# A helical minibinder against an AbrB-family regulator

A tyrosine on one of the target's loops was the landmark of this site, offering both an aromatic face and a hydroxyl group. The site also took in a stretch of mostly hydrophobic helical surface and some strands. The target was an AbrB-family transcriptional regulator from Bacillota, possibly just one domain of it, and the binder was a helical protein of 89 residues.

Target sequence: MKSQVKDGKYMSSVKVGPKGQIVIPKEVRDLFQIQPGDTLMLLADREKGIAIERYDVFEKIADAIFAGKAKELYPDMPEEDSKVFAESIRQTKK

Starting binder: SEEEEREIEKYTRKAEEGLKKLKELLVEVEEKVKKRGDKKEEELVSSIKFAINFFEELFKEAKDKKDLKLLRAIVIIFDLFYLLLEELE

Folding the sequences together gives this model.
Amino acid sequence: MKSQVKDGKYMSSVKVGPKGQIVIPKEVRDLFQIQPGDTLMLLADREKGIAIERYDVFEKIADAIFAGKAKELYPDMPEEDSKVFAESIRQTKK
Amino acid sequence: SEEEEREIEKYTRKAEEGLKKLKELLVEVEEKVKKRGDKKEEELVSSIKFAINFFEELFKEAKDKKDLKLLRAIVIIFDLFYLLLEELE
Repeated sequence: MKSQVKDGKYMSSVKVGPKGQIVIPKEVRDLFQIQPGDTLMLLADREKGIAIERYDVFEKIADAIFAGKAKELYPDMPEEDSKVFAESIRQTKK
Repeated sequence: SEEEEREIEKYTRKAEEGLKKLKELLVEVEEKVKKRGDKKEEELVSSIKFAINFFEELFKEAKDKKDLKLLRAIVIIFDLFYLLLEELE
């Protein structure tokens, strides 16, 4: 697939494989310093499409929730609702 | 129930207030990070901005469906993004 990087912008087509896999183009991997074994966050919205973002932003949120920050901020709120979200972040890392 | 409806209204308001504060801080942090010129900080702010937009859309859905559990989670998430942005300020 042909691609070009202009001012930090990149456009290319990618093909979906038989098991639903895609290959992140090497140019993108180099630009964003993506290494084998890295975890990325996939966010999908039926109206806006699919985005792949850095996992570390979401990991910071999940880590804060597991460290009890939600209880600290909102003592009267059930922690379960935010913890379910934080667990889904951790499960996507797998 | 009337209690559940009051909770939905309460957390909808909190999330609306949190989103407003978050968007205002995002503008300030984007400008400061750009002036510092650290590309890693700029990329992190860009990722936070995208995540905020994603959760704003999720918030609209939670309001429409009166999903109390999701509203509670969103209030927490907006506040945590606010704290993350404060670290970059």

Every structure and every effect on binding described here was predicted by computer, not measured. Each trial made one or more changes to the current lead, the best design up to that point, and was compared with it.

## The second and third helices

Trial 1 combined Phe54→Pro and Arg72→Tyr. The binder's Phe54 had rested on the target's Leu43, while Arg72 lay against the target's Met77 and Pro78 and formed a salt bridge with its Asp81. Predicted affinity fell sharply, and no reliable bound structure emerged. Proline may have disrupted the second helix, and tyrosine could not replace the charge, but the two effects could not be separated.

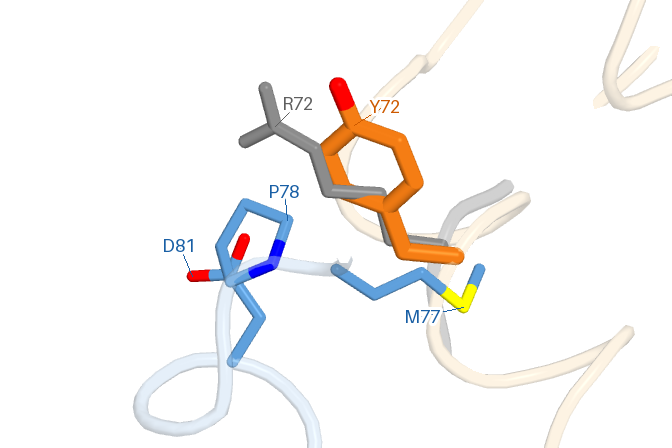
Arg72→Tyr beside Met77, Pro78 and Asp81, with the old side chain in gray, the new one in orange and target residues in blue. These views use one predicted model apiece and draw its polar contacts as dashes; only those that persist from model to model count as bonds in the text.

Trial 2 made the single change Phe54→Tyr, again at the ring touching the target's Leu43. Predicted affinity held about level. Tyrosine kept that contact, and its hydroxyl apparently added little.

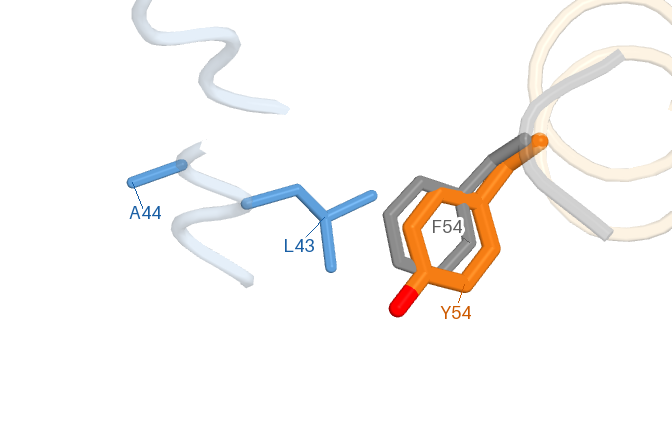
Phe54→Tyr near the target's Leu43 and Ala44.

Trial 3 paired Ile76→Val with Phe81→Tyr on the third helix. Ile76 had sat among the target's Ala70, Tyr74, Met77 and Ser82, and Phe81 against its Val57 and Ile61. The pair was predicted to stabilize the complex greatly and became the current lead. Val76 traded Tyr74 for the target's Ile65, while Tyr81 stayed on Ile61 and hydrogen-bonded to the backbone of Val57. Better seating, the new polar anchor or both could have been responsible.

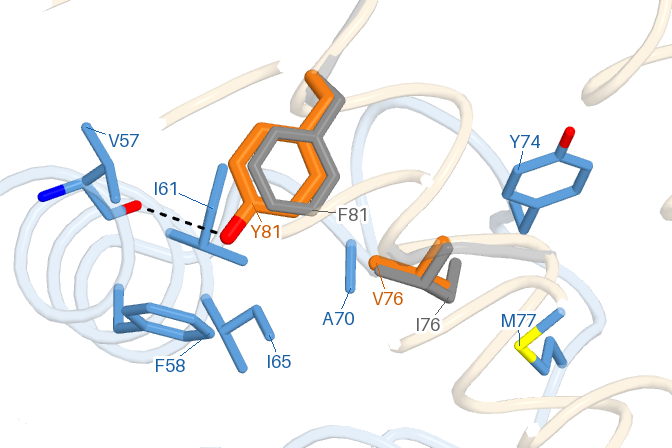
Ile76→Val and Phe81→Tyr among the target's Val57, Ile61, Ile65, Ala70, Tyr74 and Met77.

In trial 4, Phe54→Ile replaced the ring on the target's Leu43, and Tyr81→Arg replaced the one bonded to its Val57 backbone. The complex was predicted to be severely destabilized, and the binder's placement became uncertain. A charge beside the target's hydrophobic Ile61 was a plausible cause, though losing the ring at 54 may have contributed.

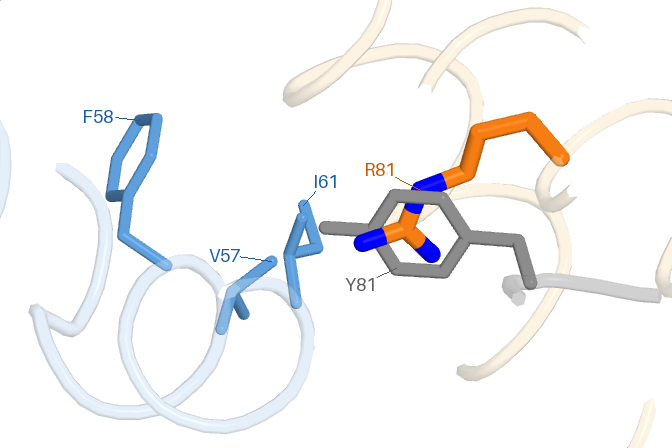
Tyr81→Arg beside the target's Val57, Phe58 and Ile61.

Trial 5 brought Phe55→Trp, Val75→Met and Tyr81→Val. On the target, Phe55 had touched Phe58 and Phe85, Val75 had touched Tyr74 and Met77, and Tyr81 had engaged Val57 and Ile61. A large fall in predicted affinity followed. Trp55 exchanged Phe85 for Ile61, Met75 lost Met77, and Val81 could not make the backbone hydrogen bond. The binder's Ser47 also lost its bond to the target's Glu53, suggesting a wider shift in fit.

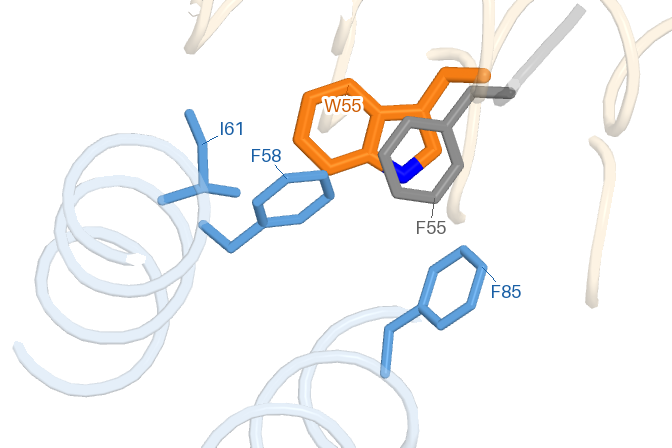
Phe55→Trp with the target's Phe58, Ile61 and Phe85.

## The edges of the interface

Trial 6 tested Leu44→Trp with Lys69→Asp. Leu44 had only grazed the target's Val57, and the binder's Lys69 had leaned on the target's Asp81. Predicted affinity dropped steeply, with no trustworthy model of the complex. Either the indole's bulk or the meeting of two acids might have explained it.

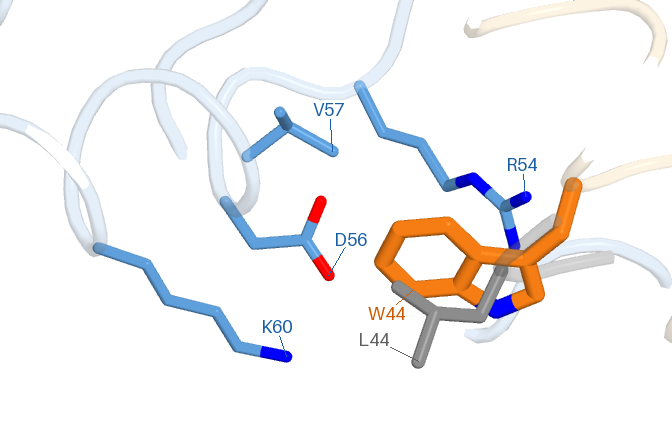
Leu44→Trp near the target's Arg54, Asp56, Val57 and Lys60.

Trial 7, Leu84→Ile, reshaped a side chain lying along the target's Lys60. It made no appreciable difference to predicted affinity. Isoleucine kept the contact, so the exact branching seemed unimportant.

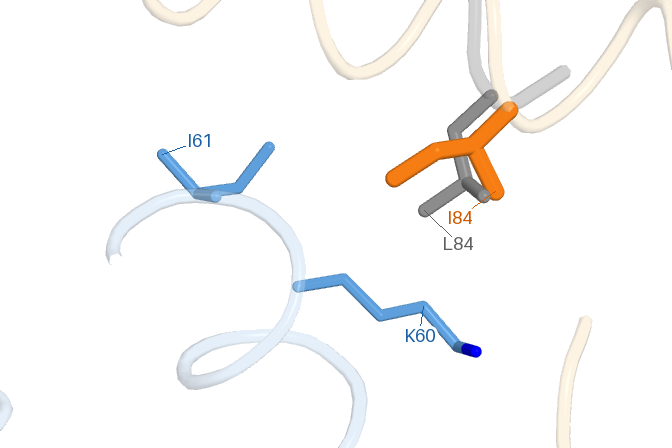
Leu84→Ile beside the target's Lys60 and Ile61.

Trial 8 took Lys69→Asp alone, at the contact with the target's Asp81. This was predicted to destabilize the complex badly, again leaving no dependable arrangement. Repulsion between the carboxylates was the likely reason. Because this change sufficed by itself, trial 6 said little about tryptophan at 44.

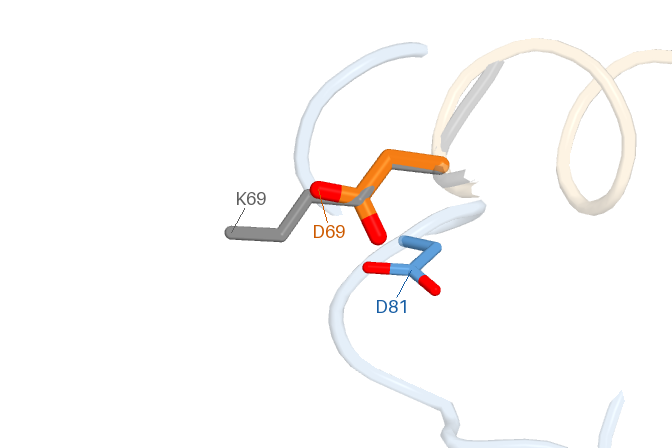
Lys69→Asp, laid onto the earlier design's pose, beside the target's Asp81.

Trial 9 combined Leu44→Tyr, Phe54→Tyr and Asp79→His. Leu44 had scarcely reached the target's Val57, Phe54 lay on its Leu43, and Asp79 touched and hydrogen-bonded to the landmark, Tyr74. Predicted affinity rose, and all three changes entered the current lead. Tyr44 covered the target's Val57 and Lys60, Tyr54 stayed on Leu43, and His79 kept the hydrogen bond while also reaching the target's Leu73. Since Phe54→Tyr had been neutral alone, the gain probably came from added packing at 44, 79 or both.

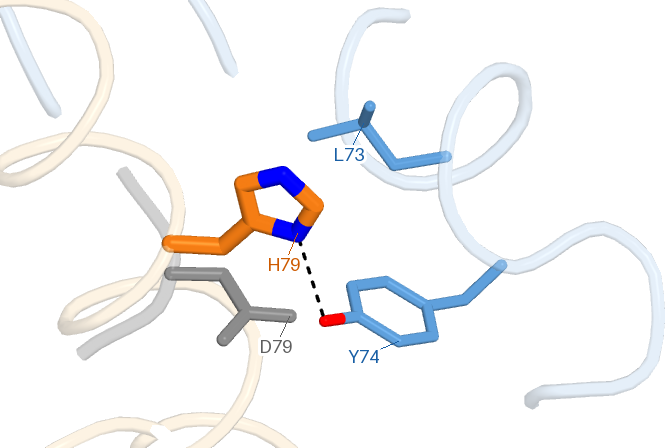
Asp79→His against the target's Leu73 and Tyr74.

## The second helix and the target's strands

Trial 10 was Glu43→Ile. In the starting design this glutamate had formed a salt bridge with the target's Arg54, but in the current lead it merely brushed the target's Leu31. The change was predicted to stabilize the complex and was carried forward. Ile43 settled against the target's Phe32 and Gln33, and the binder's Tyr81 gained packing with Val57. A greasy side chain seemingly used this patch better than an unpaired acid had.

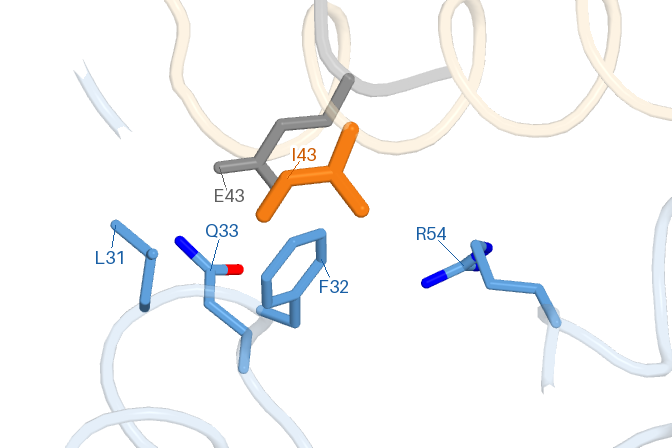
Glu43→Ile among the target's Leu31, Phe32, Gln33 and Arg54.

Trial 11 joined Tyr11→Trp, at the first helix's contact with the target's Met77, to Tyr44→Phe, over its Val57 and Lys60. Predicted affinity was essentially unchanged, so the current lead stayed. Trp11 added the target's Tyr74 and Phe44 its Asp56, but the binder's Val75 slipped off Met77 and Leu84 off Ile61. Gains and losses may have cancelled.

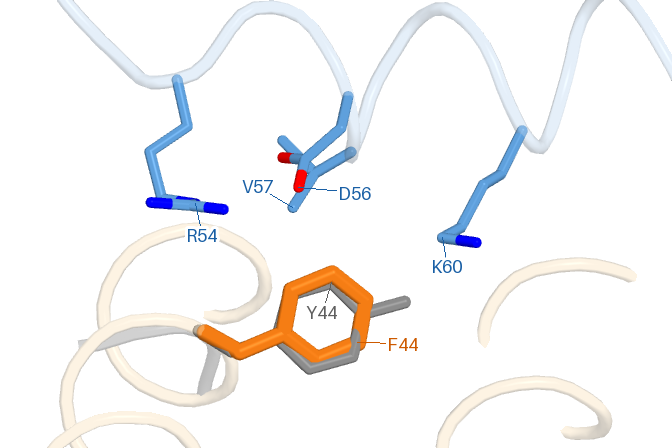
Tyr44→Phe near the target's Arg54, Asp56, Val57 and Lys60.

Trial 12 made Tyr44→Glu and Phe50→Val. Tyr44 had covered the target's Val57 and Lys60, and Phe50 had spanned its strand residues Leu43, Ala51 and Glu53. Down went predicted affinity. Glu44 formed a salt bridge with Lys60 but left Val57, and Val50 reached only Glu53. The ion pair apparently did not repay the packing lost with the rings.

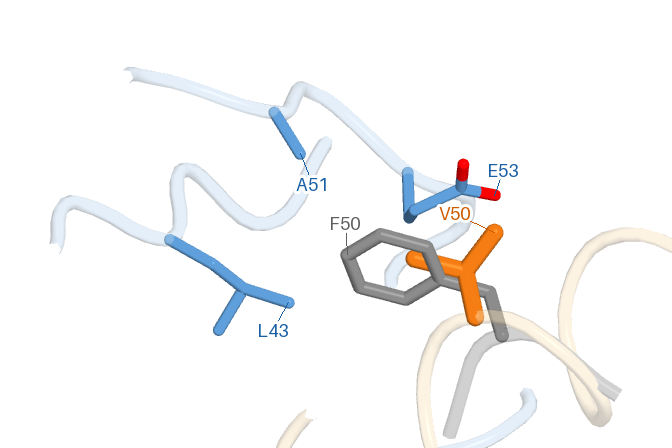
Phe50→Val over the target's Leu43, Ala51 and Glu53.

## The target's loop and helical face

Trial 13, Arg72→Phe, altered the residue that lay along the target's Met77 and Pro78 and paired with its Asp81. Predicted affinity plunged, and the binder could not be placed with confidence. A rigid, uncharged ring was evidently a poor substitute for a flexible chain with a positive tip, which would also fit trial 1.

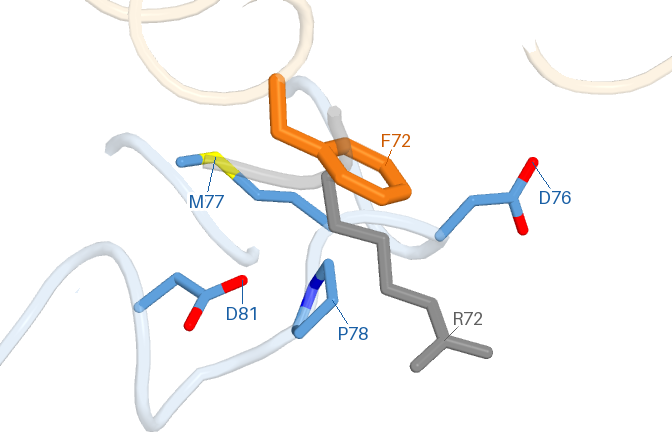
Arg72→Phe beside the target's Asp76, Met77, Pro78 and Asp81.

Trial 14 tried Phe55→Ile, where the ring had touched the target's Phe58 and Phe85. The complex was predicted to be about as stable as before. Ile55 kept only Phe85, while the binder's Ile77 picked up the target's Ile61 and Leu84 lost it. Local repacking may have absorbed the change.

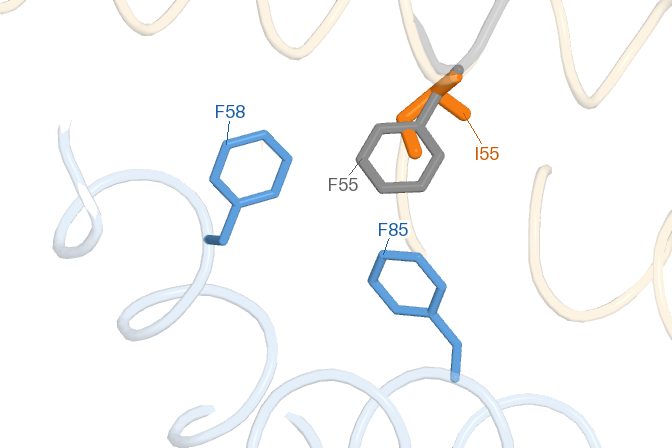
Phe55→Ile with the target's Phe58 and Phe85.

In trial 15 the change was Val76→Phe, at a valine by then surrounded by the target's Ile65, Ala70, Tyr74, Met77 and Ser82. It was predicted to destabilize the complex strongly. The ring kept those neighbours and added the target's Lys69 and Leu73, but the binder's Tyr11 and Val75 lost Met77, and Leu80 lost Ile65. It probably overfilled the pocket and pushed nearby surfaces apart.

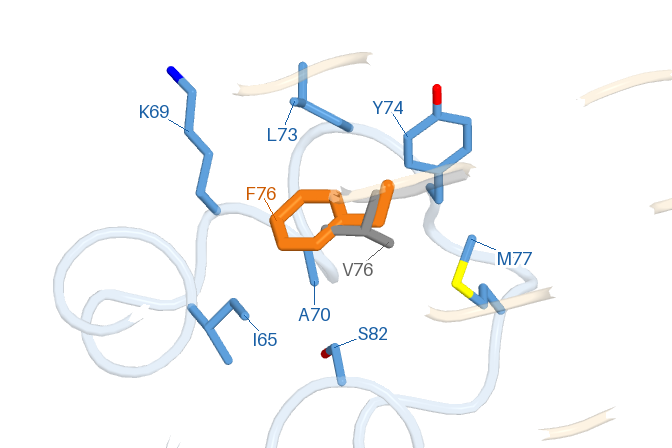
Val76→Phe among the target's Ile65, Lys69, Ala70, Leu73, Tyr74, Met77 and Ser82.

Trial 16 introduced Leu84→Met, at a leucine then touching the target's Lys60 and Ile61. Predicted affinity hardly moved, and the change was not kept. Methionine retained both contacts, and the binder's Tyr44 gained a hydrogen bond to Lys60 without evident benefit. Position 84 again seemed tolerant of similar hydrophobic residues.

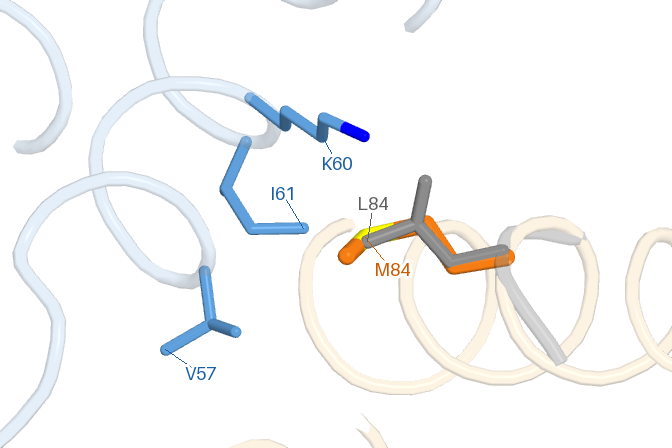
Leu84→Met near the target's Val57, Lys60 and Ile61.

## Polar contacts and their hydrophobic neighbours

Trial 17 coupled Ser47→Thr with Phe55→Ile. Ser47 had hydrogen-bonded to the target's Glu53 and touched its Arg54 and Val57, while Phe55 met its Phe58 and Phe85. Predicted affinity declined. Thr47 kept the packing but lost the bond, and Ile55 again gave up Phe58. As Phe55→Ile alone had been neutral, threonine was the likelier cause, perhaps because its methyl group turned the hydroxyl away.

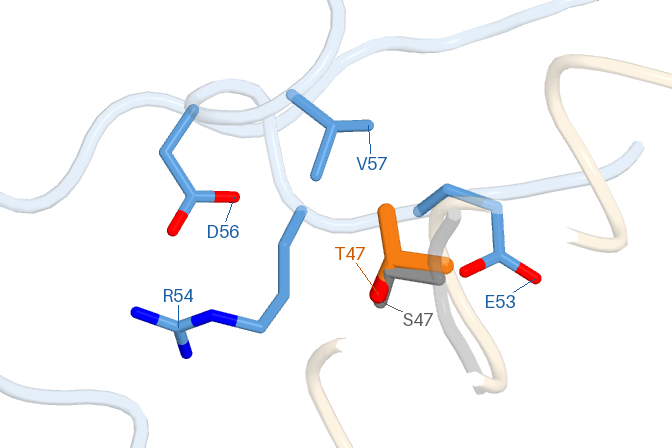
Ser47→Thr beside the target's Glu53, Arg54, Asp56 and Val57.

Trial 18 comprised Ala51→Leu and Ala73→Asn. The binder's Ala51 had sat against the target's Phe58, and Ala73 had lain just within reach of its Asp81 and Ser82. Together they were predicted to destabilize the complex. Leu51 added the target's Val57, and Asn73 bonded to the backbone at its Ser82 and Phe85. Yet the binder's Phe55 lost Phe58, Val75 lost Met77, and Glu57 lost its salt bridge to the target's Lys48. One or both larger residues may have acted as a wedge.

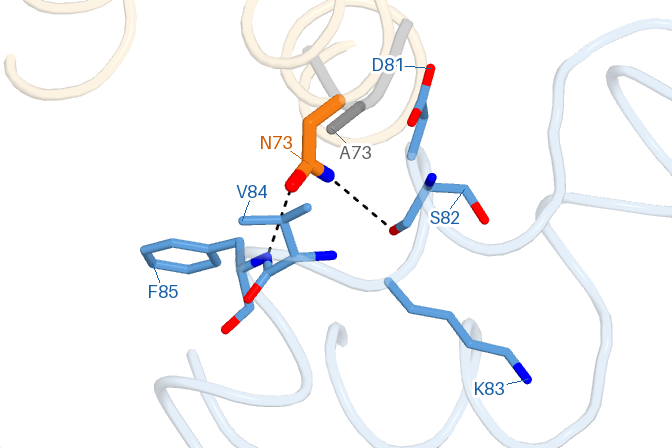
Ala73→Asn along the target's Asp81, Ser82, Val84 and Phe85.

Trial 19 combined Phe50→Val, at the ring over the target's Leu43, Ala51 and Glu53, with Lys69→Ser, next to its Asp81. Predicted affinity fell. Val50 once more touched only Glu53, while Ser69 hydrogen-bonded to Asp81. The loss shared with trial 12 suggested that the ring at 50 mattered, although Phe50→Val was never tested alone.

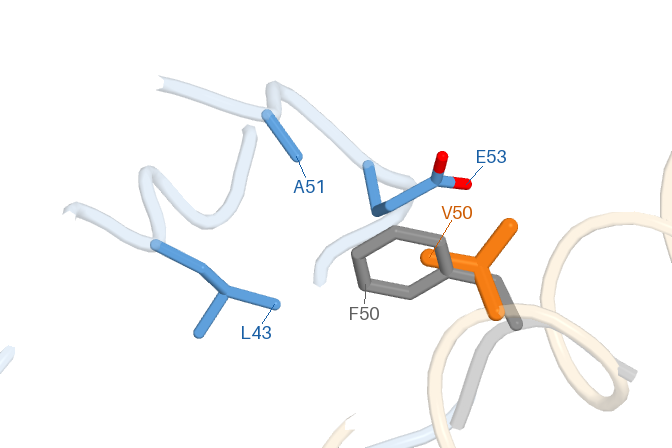
Phe50→Val facing the target's Leu43, Ala51 and Glu53.

## The whole interface

The best design overall came from trial 10. It carried Glu43→Ile, Leu44→Tyr, Phe54→Tyr, Ile76→Val, Asp79→His and Phe81→Tyr. Its interface was modelled with confidence, and its predicted affinity was far above that of the starting binder.

Final binder: SEEEEREIEKYTRKAEEGLKKLKELLVEVEEKVKKRGDKKEEIYVSSIKFAINYFEELFKEAKDKKDLKLLRAIVVIFHLYYLLLEELE

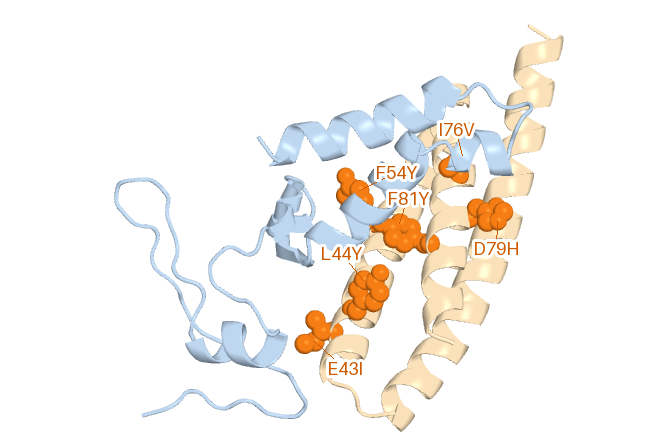
The final complex, with the target in pale blue, the binder in pale orange and side chains that differ from the start as orange spheres.

On the binder's third helix, the predictions favored a compact hydrophobic residue at 76 together with a tyrosine at 81, which could both pack on the target's Ile61 and bond to its Val57 backbone. Histidine at 79 suited the target's Leu73 and Tyr74, and arginine at 72 paired with its Asp81. Leu80 supplied packing against the target's helical face but was never varied.

Along the binder's second helix, they favored isoleucine at 43 against the target's Phe32, an aromatic ring at 44 over its Val57 and Lys60, and serine at 47 for its Glu53. Rings at 50 and 54 covered the target's Leu43, though some of these preferences rested on combined changes. Binder position 55 accepted isoleucine, and 84 accepted isoleucine or methionine.

The clearest things to avoid in the binder were an acid at 69 and phenylalanine at 72 or 76, with weaker evidence against enlarging the alanines at 51 and 73. Overall, the predictions favored added packing at the edges, provided that the snug core and existing hydrogen bonds and salt bridges were preserved.